A surface that mixes exposed hydrophobic side chains with charged ones poses a chemical problem: a binder has to cover the greasy patches without leaving nearby charges stripped of water and unpaired. Our site is such a surface, on the HTH-type transcriptional regulator and antitoxin HigA from Chitinophaga.

Target sequence: MKQKKSFLLETPSFEKEYEVIMEKIDVLMKKGSGNLSKADAKELQALVNIAHNYEEKNYSLPMPKTLEGIIELKMFEMKLNQKEMAELLEVTASKLSQILNRKREPDLDFIRNMYKKLHIDPKFIMEHI

The starting design is a three-helix minibinder of 63 residues: MLTLEELAERARRHIERYGGPDLDASGRQALLKLLRSILADAAAQDSSSPETREIWDIYEAAR

Predicted complex (target, then binder):
Amino acid sequence: MKQKKSFLLETPSFEKEYEVIMEKIDVLMKKGSGNLSKADAKELQALVNIAHNYEEKNYSLPMPKTLEGIIELKMFEMKLNQKEMAELLEVTASKLSQILNRKREPDLDFIRNMYKKLHIDPKFIMEHI
Amino acid sequence: MLTLEELAERARRHIERYGGPDLDASGRQALLKLLRSILADAAAQDSSSPETREIWDIYEAAR
């Protein structure tokens, strides 16, 4: 007997299932920061991950217009902190921070690692050098 | 794994980058999706921290 679970990687294919998940998220959110138990926080993470799959198919942010914007999006998608991203891009955390805050321009080696390590479309990179 | 301070900074940057009045309904829902993910991660670390409260406030203001 196949187990039916509305919260597995089978994303909600119906708007109604998404609405139920969002209602459960709302209940947890209404408790307020500081009032979530560890179990509540884990449930919130799980529900948010399930909702993410539906939202990814149906909603999009405008494409970032800058290289630092794309790097920030990649850090979010890959769940990397600035130190981890700096290691991946082979720069110091200070250099990455300066680039993300628009205080320093990316150099060619940095741009190469964006392509090689983050798999960012070379056409996008060239358009925004 | 992001620290609480890094999560709060990420939330602030996303609202700064996308939170203006020109964001369409689809983009607004995508922004809220990102903020919820940041908030859930922060709450899982420490639901009562000042950083989690800041992220919570950012999300509620954007909602």

All structures and binding outcomes here come from computation, and none has been measured. Each candidate is made from the running best, initially the starting design, and compared with it. Mutations are always in the binder, and target residues are identified as such.

## Candidate 1: Four positions on helix 2

We begin with S26D, L34A, S37M and L39R. Binder Ser26 hydrogen-bonds to the backbone of target Ser60. Leu34 rests on target Leu61 and Phe76, Ser37 on target Phe76, and Leu39 on target Met29. Evaluated together, these mutations give a predicted looser binder, so the starting design stays. No reliable pose emerges to explain why, though placing a charge against target Met29 may contribute.

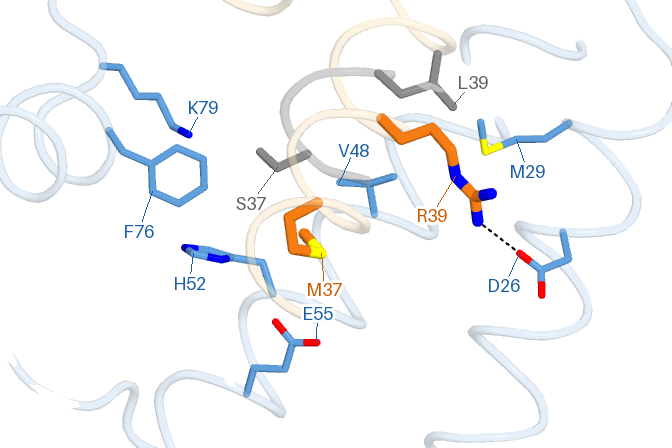
S37M and L39R near target Met29 and Phe76, with old side chains gray, new ones orange and target residues blue. Each close-up shows one of several predicted models, with close polar atoms joined by dashes; the text goes by what most predictions agree on, which may be fewer bonds.

## Candidate 2: Position 14

H14L replaces a helix 1 histidine that has no consistent target contact. The expectation from modelling is that it greatly strengthens binding, and it enters the running best. Leu14 lies against target Phe76, probably burying the ring better than a polar histidine can. Nearby, binder Arg13 also reaches the ring, Leu34 shifts from it to target Glu77, and Ser37 hydrogen-bonds to target Lys79.

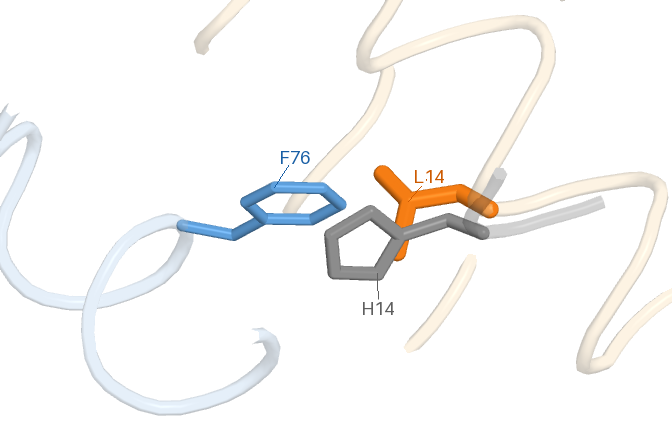
H14L beside target Phe76.

## Candidate 3: Alanine at 47

S47A alters a loop serine that hydrogen-bonds to the backbone of target Gly34 and Leu36. Per the model, recognition probably stays about the same, and the mutation is not kept. Ala47 only grazes target Ser33, Gly34 and Leu36. The serine's bonds apparently add little, perhaps because water can replace them.

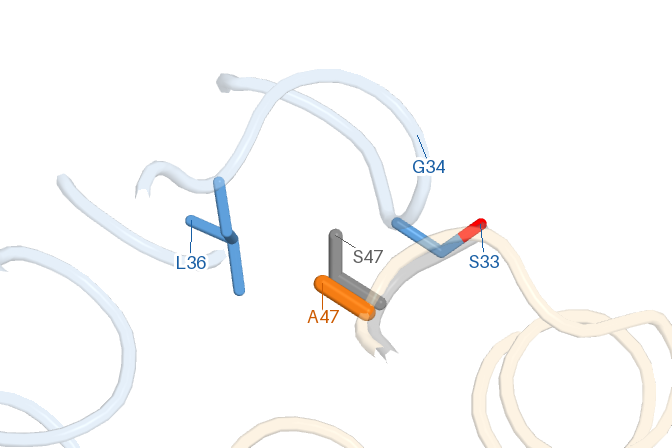
S47A with target Ser33, Gly34 and Leu36.

## Candidate 4: Across the three helices

Consider Y18V, S26W, A44L and W56H. Binder Tyr18 covers target Leu61 and Pro62, Ser26 bonds to target Ser60, and Ala44 skims target Ala41 and Gln45. Trp56, on helix 3, spans target Met29, Gly32, Ser33 and Leu36. When you put all four in, predicted affinity falls steeply, and none is kept. The pose is uncertain, but shrinking two aromatic side chains plausibly sacrifices buried surface.

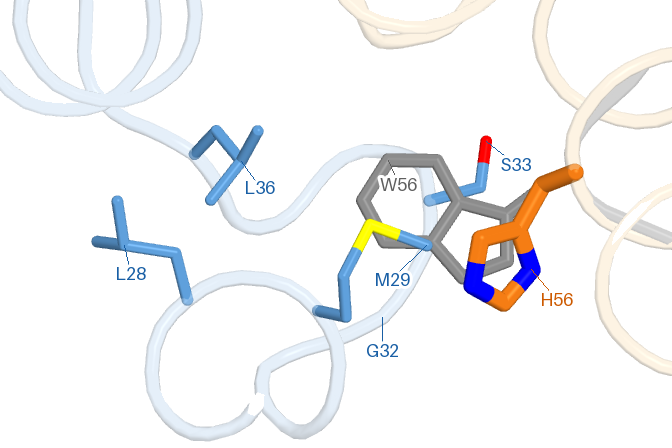
W56H, laid onto the earlier design's pose, with target Met29, Gly32, Ser33 and Leu36.

## Candidate 5: Helices 2 and 3

Next come L31K, L34S, A40R and W56R. Binder Leu31 brushes target Leu61, Leu34 meets target Glu77, Ala40 nestles among target Leu44, Gln45 and Val48, and Trp56 covers the target's Met29 patch. The resulting binder is predicted to be far looser and is set aside. With no dependable pose, we can only infer that polar replacements suit these largely nonpolar surroundings poorly, or disturb the binder's fold.

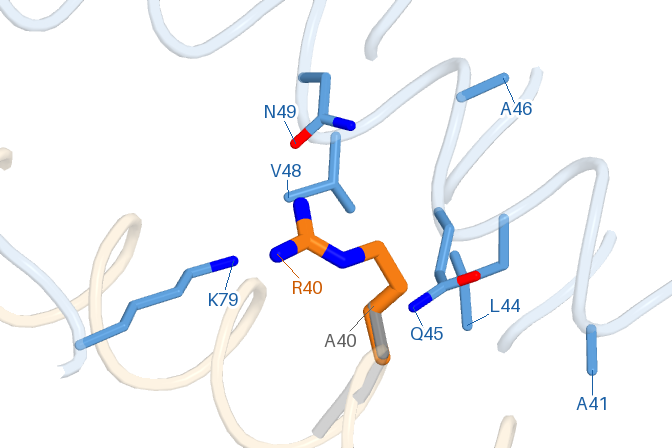
A40R, laid onto the earlier design's pose, with target Leu44, Gln45 and Val48.

## Candidate 6: Position 44

A44V enlarges the helix 2 alanine that hardly reaches target Ala41 and Gln45. The prediction is that it strengthens binding, so it joins H14L in the running best. Val44 sits against target Ala41, Lys42 and Gln45, where its extra methyl groups probably fill a gap. Remember that even lysine and glutamine offer nonpolar surface along their carbon chains.

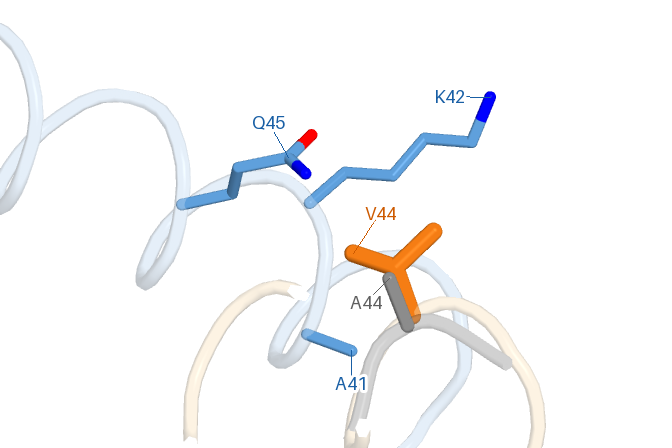
A44V with target Ala41, Lys42 and Gln45.

## Candidate 7: Positions 13, 27, 29 and 44

Take R13I, G27H, Q29L and V44N. Binder Arg13 forms a salt bridge with target Glu72 and touches target Phe76. Gly27 skims target Ser60 and Leu61, Gln29 meets target Tyr59, and Val44 has the contacts just described. Per the model, recognition is probably much impaired, and the running best stands.

Ile13 keeps the ring contact but cannot pair with a charge, and Asn44 retains only target Gln45. His27 reaches target Leu61 and Pro62, and Leu29 stays on target Tyr59, while binder Leu23 and Ser26 lose contacts. Any of these losses could contribute.

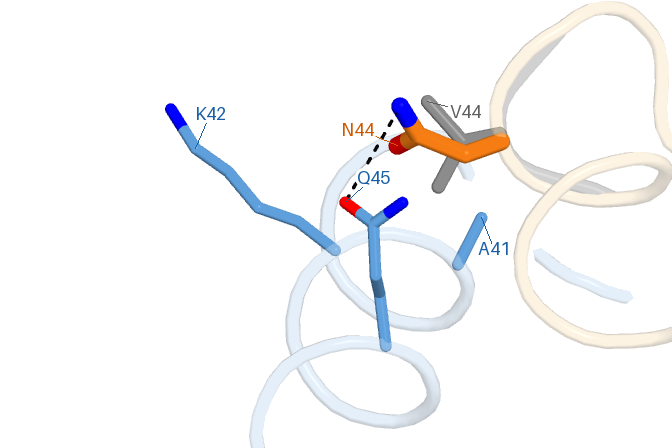
V44N with target Ala41, Lys42 and Gln45.

## Candidate 8: Three arginines and a leucine

This set is R10M, R17W, L23I and R63G. On helix 1, Arg10 touches target Phe76 and bonds to the backbone of target Met75 and Leu80, while Arg17 pairs with target Glu72. Loop residue Leu23 rests on target Pro62, and terminal Arg63 pairs with target Asp26. When you introduce the set, computed affinity falls, so it is dropped.

Met10 lies on target Phe76 and Lys79, and Trp17 on target Gly69, Glu72 and Phe76. Ile23 only brushes target Leu61, and Gly63 has no lasting partner. The added packing seemingly fails to repay the lost polar interactions.

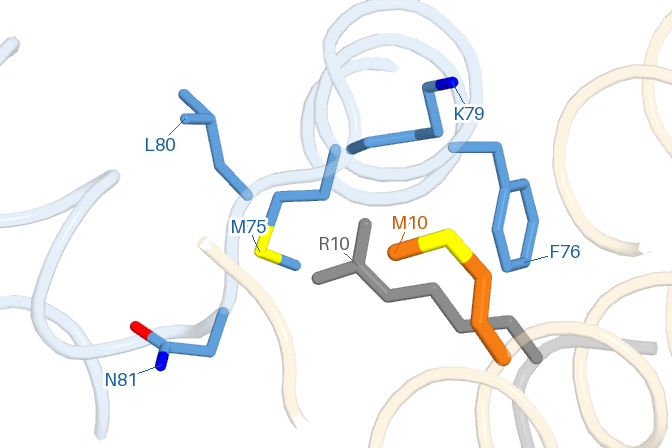
R10M with target Met75, Phe76, Lys79 and Leu80.

## Candidate 9: Valine at 47

S47V returns to the serine bonded to the backbone of target Gly34 and Leu36. This candidate is predicted to bind about as tightly as the running best, which stays. Val47 lightly touches target Leu36, Ser37 and Ala41, and binder Val44 leaves target Lys42. As with alanine, this loop position appears tolerant.

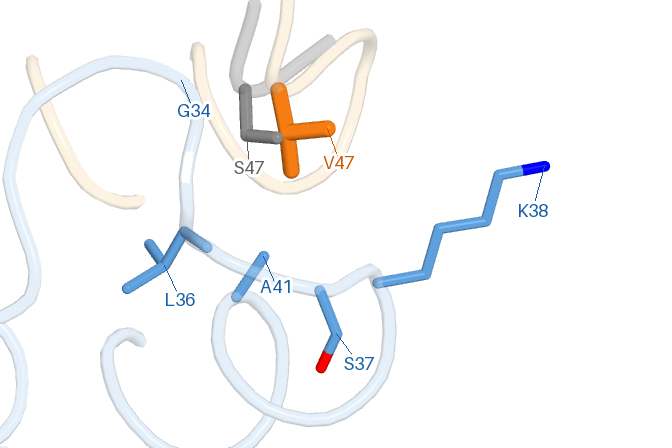
S47V with target Gly34, Leu36, Ser37 and Ala41.

## Candidate 10: Glutamine at 17

R17Q removes a helix 1 charge paired with target Glu72. Modelling suggests that it weakens binding greatly, so arginine remains. Gln17 lies against target Pro64 and Gly69, without the salt bridge. Further off, binder Arg13 leaves target Phe76, and binder Ser37 and Asp41 lose their bonds to target Lys79. The cost may reflect this wider rearrangement as well as the missing charge.

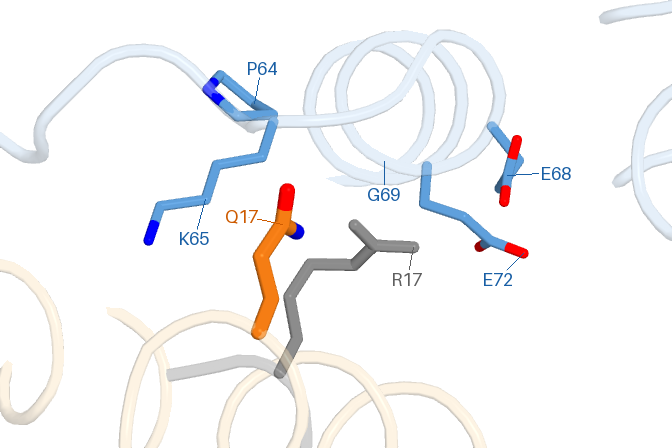
R17Q with target Pro64, Gly69 and Glu72.

## Candidate 11: Isoleucine at 34

L34I swaps the helix 2 leucine on target Glu77 for its isomer. Per the model, this probably impairs recognition, and it is not kept. Ile34 contacts target Phe76, while binder Arg13 loses that ring. Hydrophobicity hardly changes, so shape is the likely cause: isoleucine branches closer to the backbone and may crowd its neighbours.

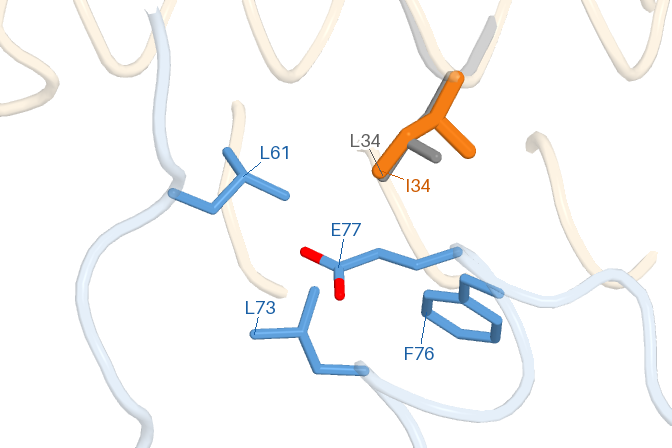
L34I with target Phe76 and Glu77.

## Candidate 12: Position 53

R53T shortens a helix 3 arginine that just brushes target Ser33. When you put it in, predicted affinity roughly holds, and the running best is unchanged. Thr53 both touches and hydrogen-bonds to target Ser33. A new hydrogen bond need not pay, presumably because both partners give up bonds to water.

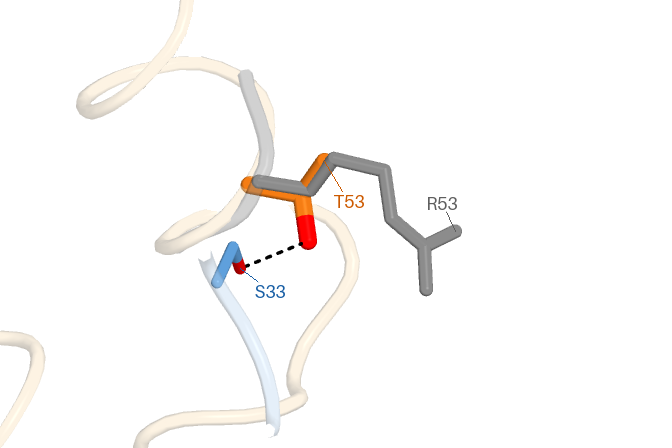
R53T beside target Ser33.

## Candidate 13: Positions 14, 17, 33 and 40

Now combine L14I, R17Y, K33R and A40V. Binder Leu14 covers target Phe76, Arg17 pairs with target Glu72, Lys33 lies along target His52 and Glu55, and Ala40 meets target Leu44, Gln45 and Val48. The result is a far looser binder by prediction, and it is discarded.

Ile14 scarcely reaches the ring. Tyr17 trades the salt bridge for contact with target Glu68, Gly69 and Glu72 and a bond to the backbone of target Leu100. Arg33 adds target Glu56, Val40 keeps alanine's partners, and the bonds to target Lys79 disappear. This candidate alone cannot apportion the loss.

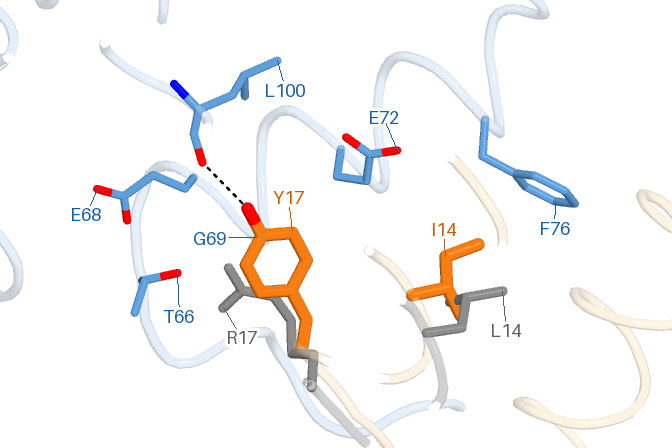
R17Y and L14I with target Glu68, Glu72, Phe76 and Leu100.

## Candidate 14: Tyrosine at 17

R17Y now stands alone, replacing the arginine paired with target Glu72. It is expected to weaken binding sharply and is not carried forward. Tyr17 again rests on target Glu68, Gly69 and Glu72. As with glutamine, the bonds to target Lys79 vanish and binder Arg13 leaves target Phe76. This mutation could therefore account for the previous result, although that does not clear its companions.

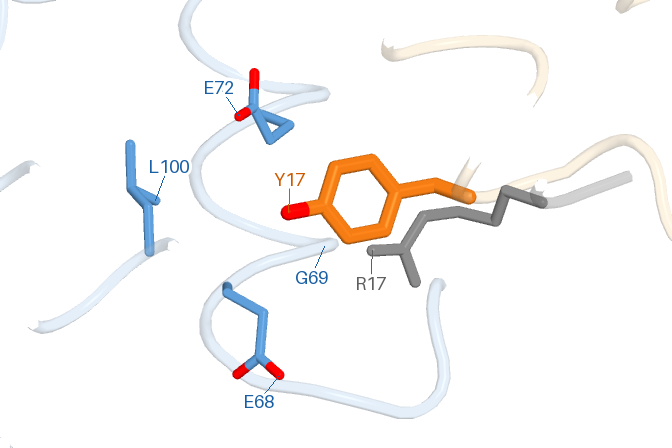
R17Y with target Glu68, Gly69 and Glu72.

## Candidate 15: Lysine at 34

L34K puts a positive charge where leucine touches target Glu77. Per the model, recognition probably suffers badly, and leucine stays. Lys34 makes no salt bridge with the glutamate and instead lies on target Leu61 and Phe76, while binder Arg13 and Leu14 lose the ring. Burying a charge in this hydrophobic patch is the likely penalty.

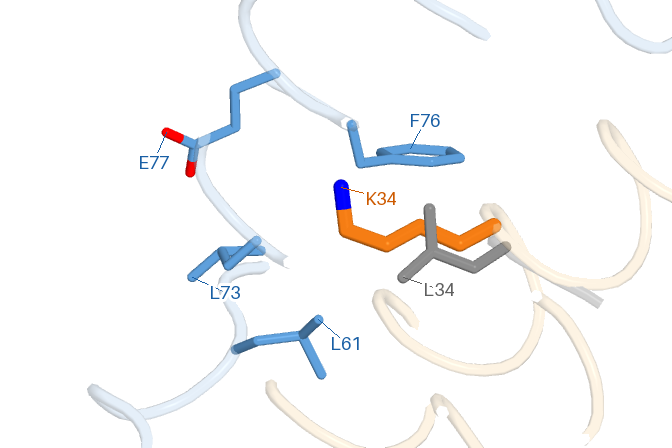
L34K with target Leu61, Phe76 and Glu77.

## Candidate 16: Positions 36, 43, 47 and 59

Here we have R36N, A43I, S47V and Y59M. On helix 2, Arg36 lies across target Met22 and Val48 and pairs with target Glu55, while Ala43 skims target Leu36 and Ala41. Ser47 bonds to the target backbone, and binder Tyr59 covers target Met29. When you make these changes, modelled affinity drops steeply, and none is kept.

Asn36 bonds only to the backbone of target Val48, and Met59 merely grazes target Met22. Ile43 gains target Leu44 and Gln45, and Val47 meets target Leu36 and Ala41, but binder Leu39 leaves target Met29. Uncovering that methionine and losing the salt bridge are both plausible costs.

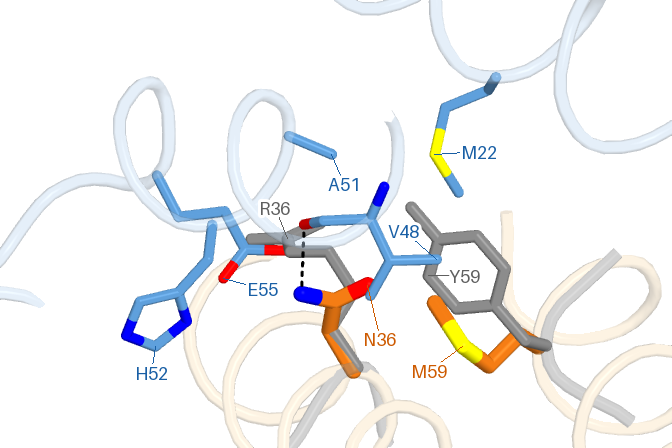
R36N and Y59M, with the old binder laid onto the new pose, near target Met22, Val48 and Glu55.

## Candidate 17: Positions 10, 14, 33 and 34

Consider R10Q, L14I, K33G and L34A. Binder Arg10 bonds to the backbone of target Met75 and Leu80 and, like Leu14, touches target Phe76. Lys33 meets target His52 and Glu55, and Leu34 meets target Glu77. Evaluated together, these give a predicted tighter binder, and all four enter the running best.

Gln10, Ile14 and Ala34 all contact target Phe76, while Gly33 hardly reaches target Glu55. Binder Leu2 gains target Lys79 and Leu80, although Arg10's hydrogen bonds are gone. Smaller side chains may let the helices settle around the ring, but no single mutation can be credited. Note that L14I and L34A each appeared earlier in a losing combination.

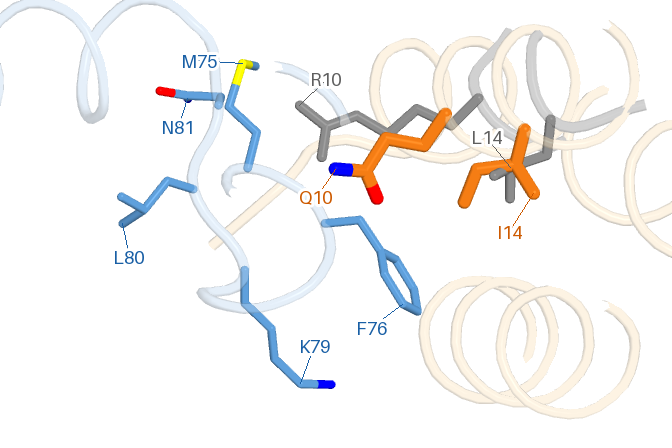
R10Q and L14I with target Met75, Phe76 and Leu80.

## Candidate 18: Glycine at 17

R17G removes a side chain that now touches target Pro64 and Gly69 and pairs with target Glu72. The prediction is that binding is essentially unchanged, and the running best keeps arginine. Gly17 makes a backbone hydrogen bond with target Lys65. Binder Gln10 engages target Glu72 and Glu9 bonds to target Gln82, though Leu2 and Glu6 lose some packing. The new bonds may offset the salt bridge. Since the background also differs from that of R17Q and R17Y, we cannot separate glycine from its context.

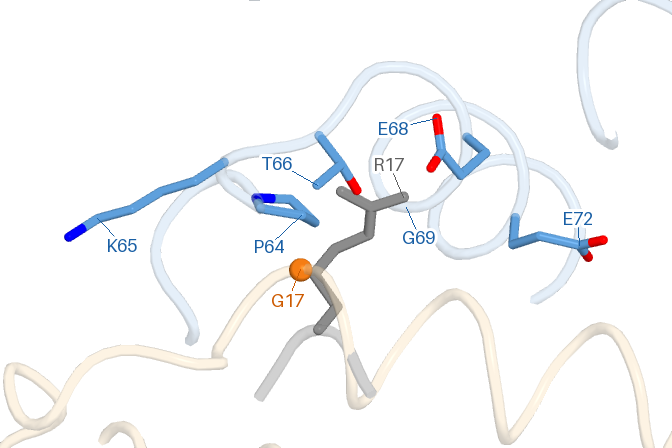
R17G with target Pro64, Lys65, Gly69 and Glu72.

## Candidate 19: Position 30

A30W enlarges a helix 2 alanine lying against target Tyr59, Ser60 and Leu61. Per the model, it probably impairs recognition, so alanine stays. Trp30 keeps those partners and adds target Leu73 and Phe76, but binder Tyr18 loses target Pro62 and Arg17 loses target Pro64. The bulky ring seems to gain its contacts by displacing helix 1.

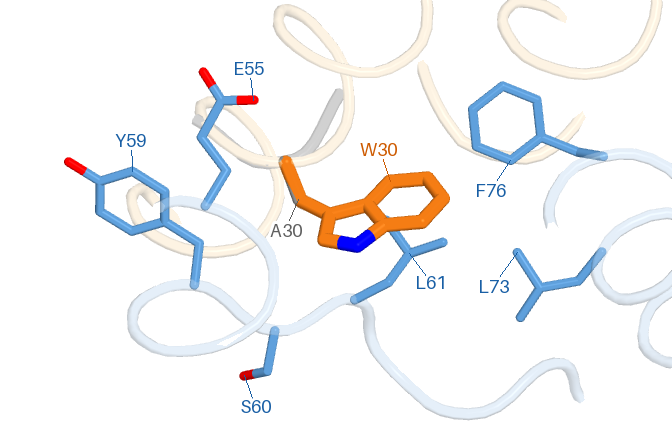
A30W with target Tyr59, Leu61, Leu73 and Phe76.

## What the predictions favor

The overall best is candidate 17, predicted to bind far better than the starting design, from which it differs by R10Q, H14I, K33G, L34A and A44V.

Final sequence: MLTLEELAEQARRIIERYGGPDLDASGRQALLGALRSILADAAVQDSSSPETREIWDIYEAAR

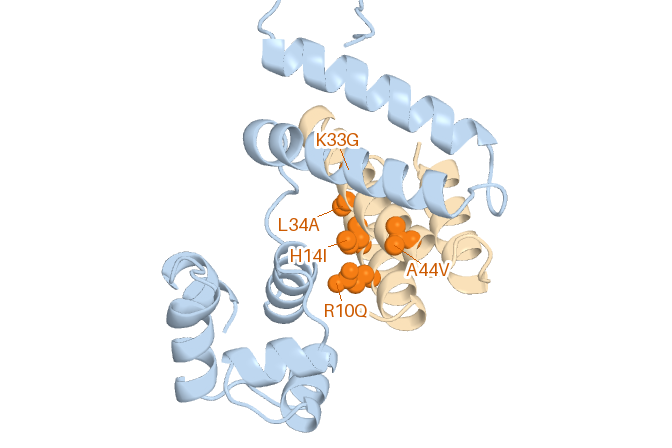
The final complex, with the target pale blue, the binder pale orange and side chains that differ from the start as orange spheres.

The predictions favor close nonpolar cover for target Phe76, with an aliphatic side chain at binder position 14, supported by residues 10, 34, 37 and 38. They also favor valine over alanine at 44, against target Ala41, Lys42 and Gln45.

Around these contacts, the best design pairs Arg13 and Arg17 with target Glu72, Arg36 with target Glu55, and Asp41 with target Lys79. Binder Tyr18 covers target Leu61 and Pro62, Ala40 fits against target Leu44 and Val48, and binder Leu39, Trp56 and Tyr59 surround target Met29. Of these, only Arg17 is varied alone, so the others' individual importance is inferred. Positions 47 and 53 tolerate the substitutions tried singly.

The predictions disfavor lysine or isoleucine at 34, tryptophan at 30, and glutamine or tyrosine at 17, although glycine at 17 is tolerated in the final background. Across this site, they favor side chains that fill the available space while letting their neighbours stay engaged.